Changing a minibinder against a gammaproteobacterial cytoplasmic protein

The target is a cytoplasmic protein from Gammaproteobacteria, or possibly one domain of it: MSWTLEDLQALIDSRRGWEVDSVDSGTLIINNSEDSLIAYLTVSEQQIVVESILFPEQNVHDVDALNREILQTHKLIPLTNIGVNRVDEVNYYVAYGALSSQAKDKSIIIEIATLFRNAETFIDMYNHHLAY

The starting design is a 93-residue minibinder: SYKLTYRIKYKDLKKIIKILRKVKKEASKEVKAIIKEAIKILEKVAENGGEISLLEAQEVVHLFQEIKSKSGRGQRKKMRKALRFFVQAIYNS

In silico complex, binder last:
């Protein structure tokens, strides 16, 4: 039986340290109170996708250089990938993970916690490409 | 042939281990044990001509994450540096 957004919200809201809101139909916002990180969760018949914003593309000094490094090194971080998502005319680098929509409760919780940890690690890995 | 391995230069391994030893000096007993495990992996890689599998590299990153999460501000900064050097060593291999 596949997860629904309502059941996912209830599961995640039961976890200490996370606050869950619904912004639009079909998306949950998960706030990690410990480090102010945010994850966005969606679900379909096939998969649960969880995603966190790393930094906007405009902060990157040399996009081609960063992209080449990301493609060769992001798999060093298990269970989480990097992509680019366009939101309101802005490209963001994002950390994301995907599970089967029939995943176990525990696997979903582990994936979200892993995403928060890995998002921080990705920022650490690629910080030297950011313009300040 | 298809391989899931990287080859890290000895000079890069030496730099990373040096940082880990600095963090270890001021670490708690628990964190010292984690640092010893990370160093053991990196020393084994050095003995094997710098060859490290993807899974071994991922384990090193996991250990760095664990050390950082259990460390104070100054040691977290050193761990970010160690991570950056490790990723750059892989990237430049």
């Amino acid at each position: 039986m596949s997860w629904t957004l309502e059941d996912l919200q209830a599961l995640i809201d039961s976890r200490r340290g996370w606050e869950v809101d619904s912004v639009d139909s079909g998306t949950l916002i998960i706030n990690n109170s410990e480090d102010s990180l945010i994850a966005y969760l969606t679900v379909s018949e096939q998969q649960i996708v969880v995603e966190s914003i790393l930094f906007p593309e405009q902060n990157v000094h040399d996009v081609d250089a960063l992209n080449r490094e990301i493609l060769q090194t992001h798999k060093l971080i298990p269970l989480t990938n990097i992509g680019v998502n366009r939101v309101d005319e802005v490209n963001y680098y994002v950390a994301y993970g995907a599970l089967s929509s029939q995943a176990k409760d525990k696997s979903i919780i582990i994936e979200i916690a892993t995403l928060f940890r890995n998002a921080e690690t990705f920022i650490d890995m690629y910080n030297h490409h950011l313009a300040y | 042939s298809y391989k899931l391995t990287y080859r890290i230069k000895y000079k890069d391994l030496k730099k990373i281990i040096k940082i880990l030893r600095k963090v270890k000096k001021e670490a708690s007993k628990e964190v010292k044990a984690i640092i010893k495990e990370a160093i053991k992996i990196l020393e084994k890689v050095a003995e094997n001509g710098g060859e490290i599998s993807l899974l071994e590299a991922q384990e090193v990153v996991h250990l760095f994450q664990e050390i950082k999460s259990k460390s104070g501000r100054g040691q977290r900064k050193k761990m970010r540096k160690a991570l950056r050097f490790f990723v750059q060593a892989i990237y430049n291999s």

The binder sits on the target mainly through helices 3 and 4. Its Leu54, Val61, Leu83, Val87 and Ile90 cover a largely nonpolar target patch around Leu76, Ile77 and Met125. Binder Gln58, Gln65 and Gln88 make hydrogen bonds, and binder Lys68 forms salt bridges with target Glu120 and Asp124.

All structures and binding effects described here are computed, and none is measured. Each mutant is made from, and compared with, the best design so far, called the parent. Changes are always in the binder.

1. What do Leu54→Lys, Val61→Ile and Lys68→Arg do in helix 3? Prediction: computed binding goes down, and the parent stays. Lys54 loses target Leu76 and puts a positive charge near target Lys75, which may repel it. Ile61 adds contact with target Leu76, while Arg68 keeps the salt bridges to target Glu120 and Asp124. No single change can be blamed.

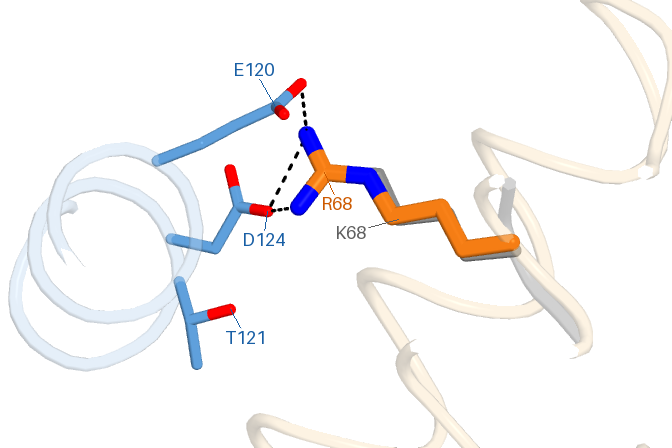
Lys68→Arg near target Glu120 and Asp124, with the old side chain gray, the new one orange and target residues blue. These views use one predicted model apiece and draw its polar contacts as dashes; a bond that most other predictions lack is treated as absent in the text.

2. What about Leu54→Val in helix 3, with Leu83→Gln and Val87→Thr in helix 4? Prediction: affinity is far lower, and the binder cannot be placed reliably. In the parent, position 54 touches target Lys75 and Leu76, and the other two cover target Met125. Shorter or more polar side chains plausibly suit this greasy surface poorly.

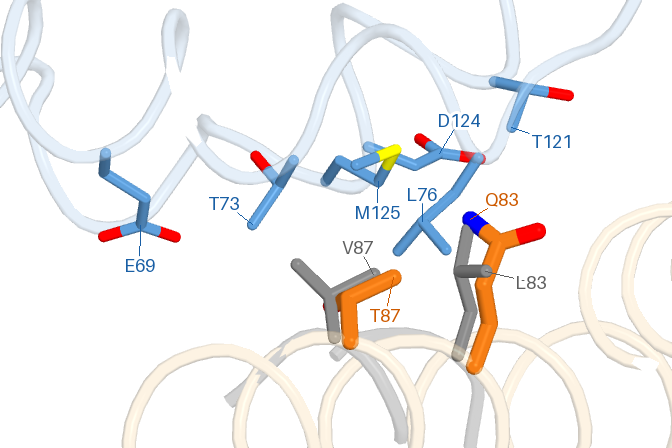
Val87→Thr and Leu83→Gln near target Thr73, Leu76 and Met125.

3. How does the binder fare with Gln65→Leu, Arg80→Ala and Ile90→Leu? Prediction: it is a much poorer predicted binder, with no dependable bound arrangement. Leucine cannot make the hydrogen bonds from Gln65, in helix 3, to target Asn118 and Thr121. The helix 4 changes alter side chains that meet target Asp124 and Leu76, so the cause remains open.

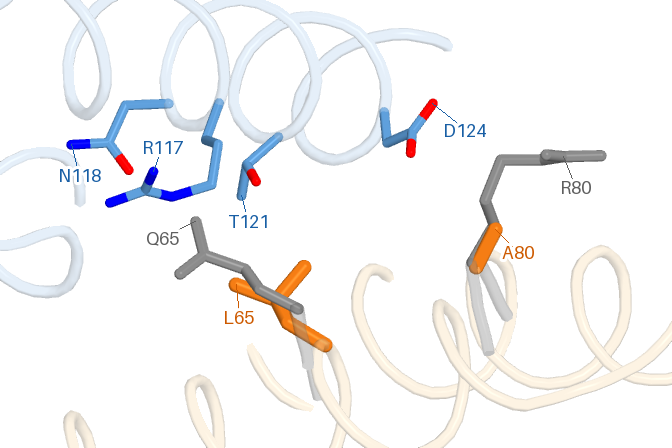
Gln65→Leu and Arg80→Ala near target Asn118, Thr121 and Asp124.

4. What follows from Leu4→Ala, in a loop near the binder's N-terminus? Prediction: computed binding goes up, and this mutant becomes the parent. Leu4 only grazes target Lys75, and alanine makes no lasting contact. Binder Gln65 now rests against target Thr121, and binder Val87 replaces Tyr6 against target Leu76. The benefit may come indirectly, from a small shift in seating.

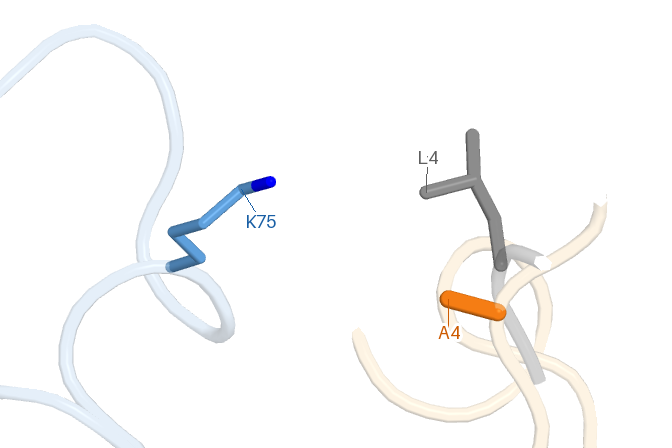
Leu4→Ala beside target Lys75.

5. What if Gln65→Asn, Leu83→Ile and Tyr91→Thr come together? Prediction: affinity falls sharply. The shorter Asn65 still hydrogen-bonds to target Thr121 but loses Asn118 and Arg117. Ile83 hardly reaches target Met125. Thr91, in helix 4, keeps only Glu69 from the target stretch that tyrosine covers, and binder Gln88 loses its bond to that glutamate. These losses probably add up.

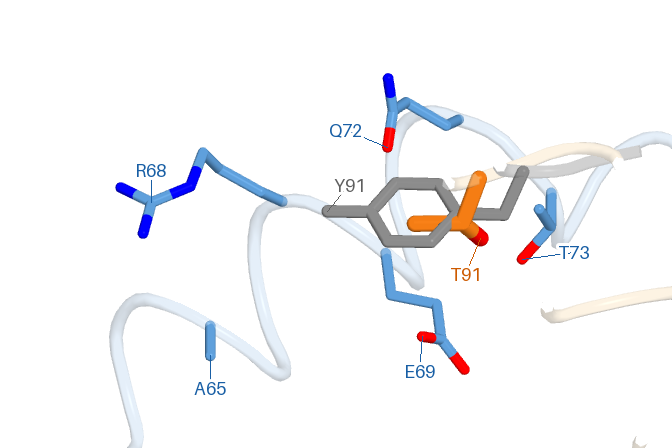
Tyr91→Thr near target Glu69, Gln72 and Thr73.

6. What does Val61→Ile do alone? Prediction: the mutant is a poorer predicted binder. The larger side chain keeps target Ile77 and adds Leu76, but binder Gln65 stops resting against target Thr121. The extra methyl may nudge helix 3 out of position, despite new contacts elsewhere.

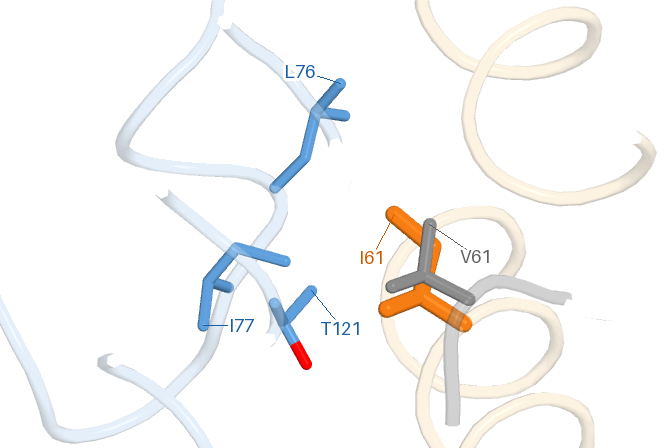
Val61→Ile near target Leu76 and Ile77.

7. How do Lys3→Asn, Glu66→Asp and Arg80→Val affect the design? Prediction: affinity is higher, and all three are carried into the new parent. Positions 3, in a loop, and 66, in helix 3, have no regular target contact before or after. Val80 lies against target Asp124, as arginine does, so the contacts neither explain the gain nor single out a change.

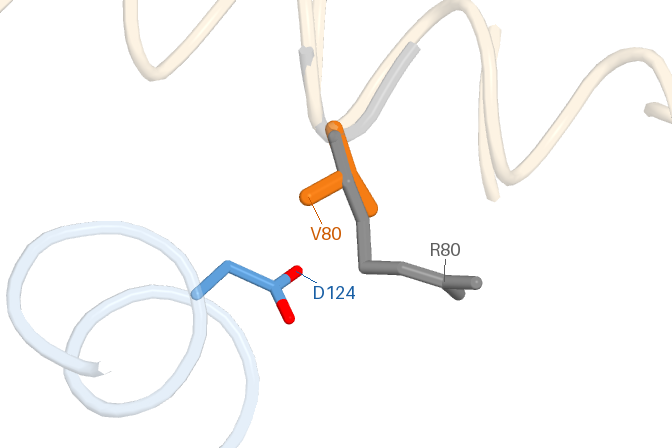
Arg80→Val beside target Asp124.

8. What happens with Val80→Leu? Prediction: computed binding goes down steeply. Leucine still meets target Asp124, but binder Arg84 no longer lies against target His128, and binder Gln88 loses its hydrogen bond to that histidine. Leucine's shape may disturb how this part of helix 4 settles.

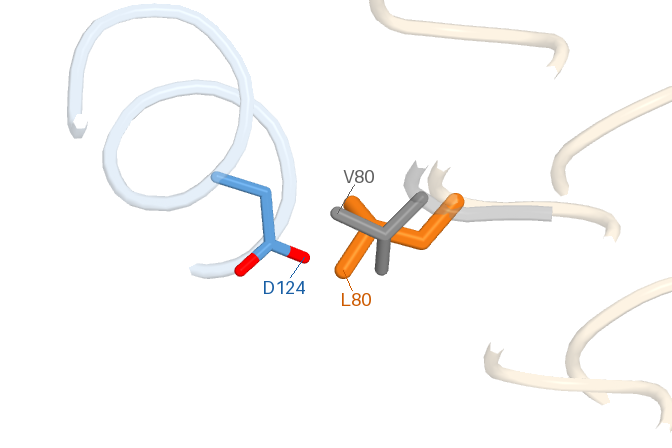
Val80→Leu beside target Asp124.

9. What comes of Val61→Gly, His62→Tyr and Arg84→Ile? Prediction: this is a far poorer predicted binder. Glycine gives up target Ile77 and tends to destabilize helices, while Tyr62 merely brushes target Pro78 and Arg117. Ile84, in helix 4, touches target Asp124 but loses arginine's hydrogen bond to its backbone and the contact with target His128. Both helices probably suffer.

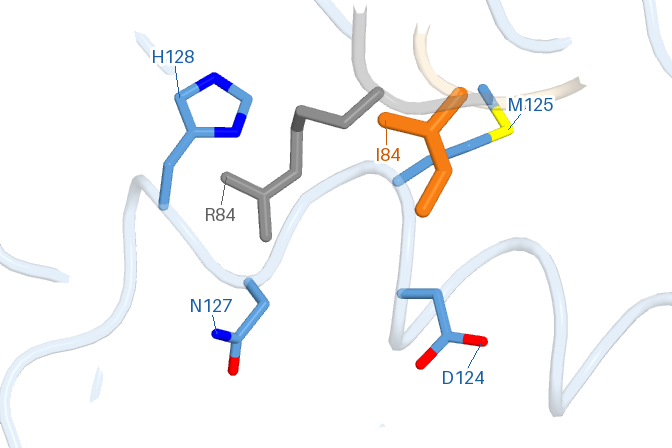
Arg84→Ile near target Asp124 and His128.

10. What is the effect of Gln58→Met, His62→Trp and Gln88→Asn? Prediction: affinity is much lower. In helix 3, Trp62 spreads over target Pro78, Leu79, Thr114 and Arg117, which histidine largely misses. However, Met58 loses the hydrogen bond to the target's Lys75 backbone, and the shorter Asn88 loses those to target Glu69 and His128. The added surface apparently fails to compensate.

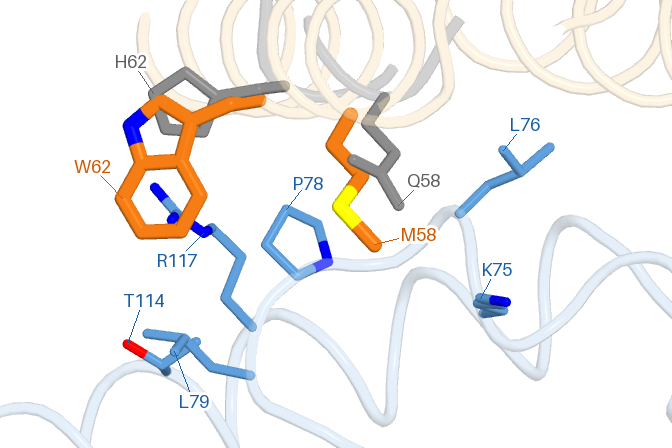
Gln58→Met and His62→Trp near target Lys75, Pro78 and Arg117.

11. And Val80→Ala? Prediction: computed binding goes down. Alanine still touches target Asp124, and binder Leu83 and Gln88 gain some packing, so the contacts offer no clear reason. With leucine also doing worse, valine's size and shape may fit this spot best of the three.

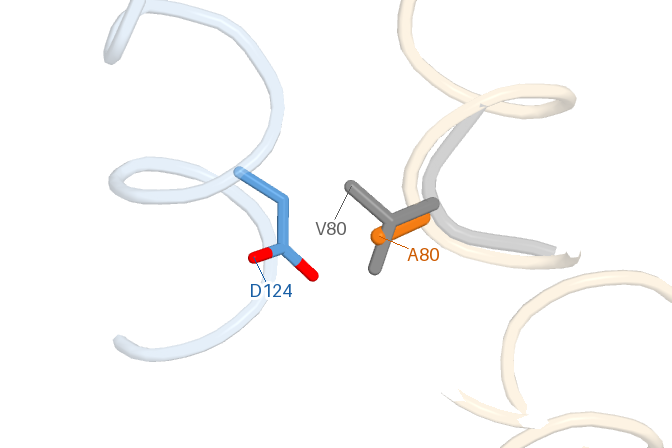
Val80→Ala beside target Asp124.

12. What does His62→Phe do by itself? Prediction: affinity drops a long way. Either ring only skims target Arg117, though binder Gln65 loses its packing against target Thr121. A nonpolar ring may be unwelcome at this charged edge, but the contacts hardly account for so large a fall.

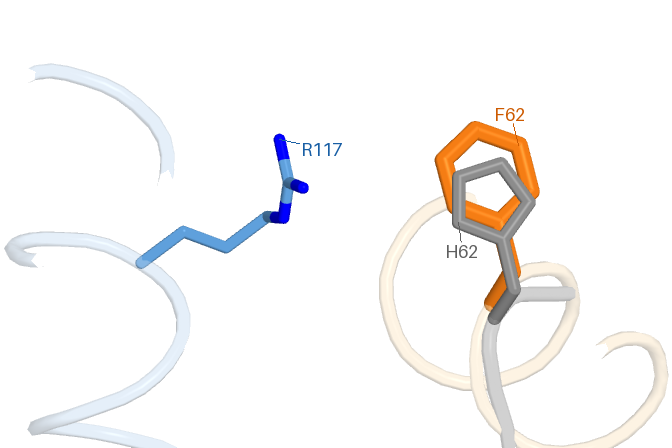
His62→Phe near target Arg117.

13. How do Tyr6→Met, Arg84→Phe and Gln88→Glu turn out? Prediction: the mutant is a much poorer predicted binder. Met6, in strand 1, gains target Leu76. Phe84 keeps target His128 but cannot hydrogen-bond to the target's Asp124 backbone. Glu88 loses glutamine's hydrogen bonds and sets a negative charge near target Glu69, a likely source of repulsion.

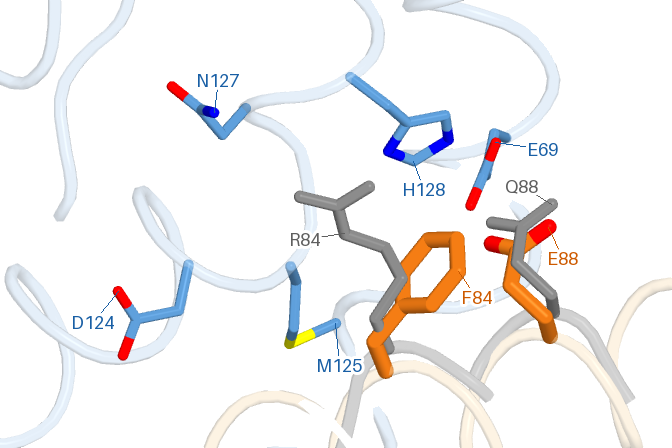
Arg84→Phe and Gln88→Glu near target Glu69, Asp124 and His128.

14. What results from Gln58→Arg, His62→Ser and Tyr91→Ala? Prediction: computed binding is about level, and the parent stays. Arg58 preserves the hydrogen bond to the target's Lys75 backbone, and Ser62 remains peripheral. Ala91 gives up most of tyrosine's contact with target Glu69, Gln72 and Thr73. A new hydrogen bond from binder Gln65 and a salt bridge from binder Asp66, both to target Arg117, may offset that.

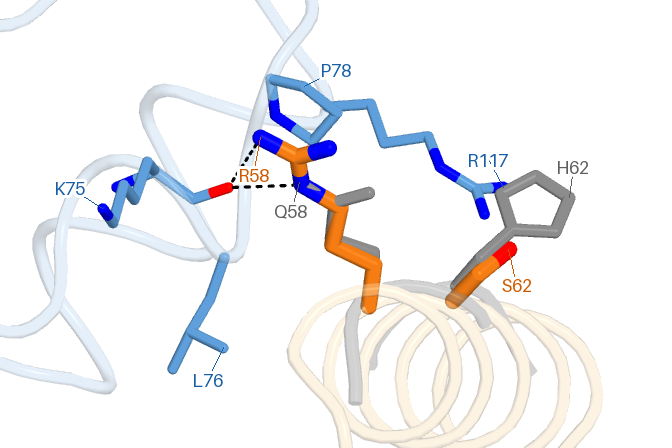
Gln58→Arg and His62→Ser near target Lys75, Pro78 and Arg117.

15. What about Lys68→Arg, Leu83→Met and Val87→Ile? Prediction: affinity is far lower. Arg68 keeps the salt bridge to target Glu120 but not Asp124, and Met83 trades target Met125 for Thr121. Ile87 retains valine's partners, while binder Arg84 and Gln88 lose their hold on target His128. Even these conservative changes seem, together, to upset a close fit.

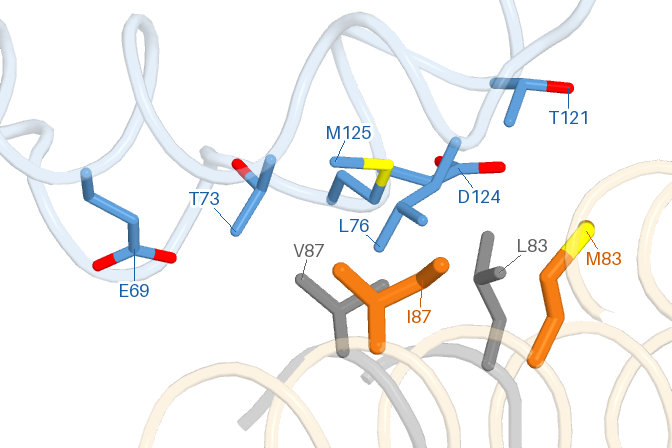
Val87→Ile and Leu83→Met near target Leu76, Thr121 and Met125.

16. What does Gln58→Met do alone? Prediction: computed binding goes down. Methionine still lies against target Leu76 and Pro78 but cannot donate a hydrogen bond to the target's Lys75 backbone. Glutamine and arginine both can, which suggests that this bond matters.

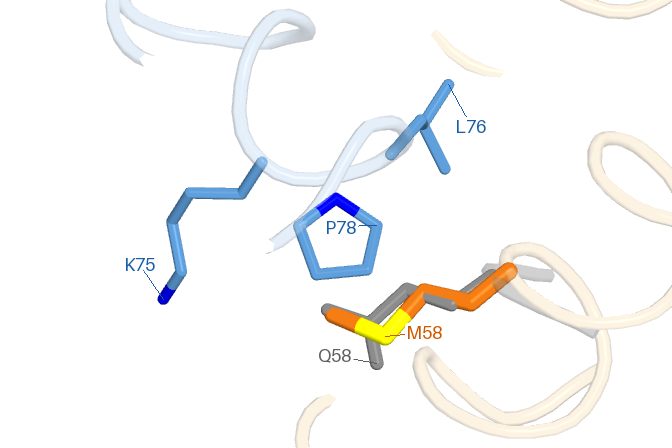
Gln58→Met near target Lys75, Leu76 and Pro78.

The best design is mutant 7, a far better predicted binder than the start, with a confidently modelled interface. It carries Lys3→Asn, Leu4→Ala, Glu66→Asp and Arg80→Val: SYNATYRIKYKDLKKIIKILRKVKKEASKEVKAIIKEAIKILEKVAENGGEISLLEAQEVVHLFQDIKSKSGRGQRKKMVKALRFFVQAIYNS

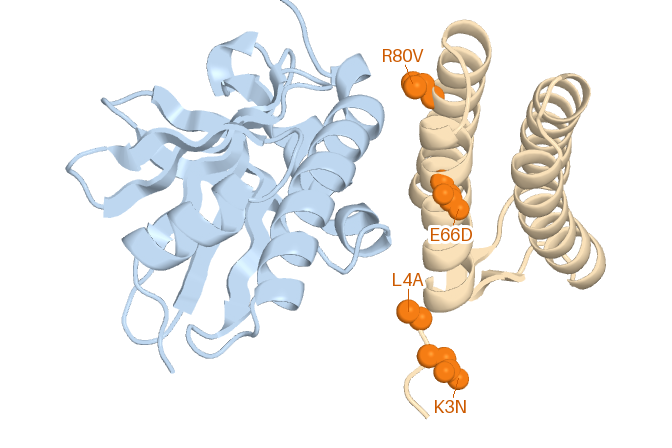
The final complex, with the target pale blue, the binder pale orange and the side chains that differ from the start as orange spheres.

The predictions favor closely fitted nonpolar side chains over the target's Leu76, Ile77 and Met125, supplied by binder Val61, Leu83, Val87 and Ile90. Beside target Asp124, they prefer Val80 to leucine or alanine, and at the fringe they prefer Ala4 to leucine.

Around that patch, they favor polar side chains long enough to reach their partners. Binder position 58 needs a hydrogen-bond donor for the target's Lys75 backbone. Binder Gln65 serves target Asn118 and Thr121, Lys68 pairs with target Glu120 and Asp124, and Arg84 and Gln88 hold the region around target His128 and Glu69. Much of this evidence comes from combined changes, so individual roles are inferred.

The predictions argue against isoleucine at binder position 61, phenylalanine at 62 and, less certainly, like charges next to target Lys75 or Glu69. They give no reason to add bulk simply to touch more of this target.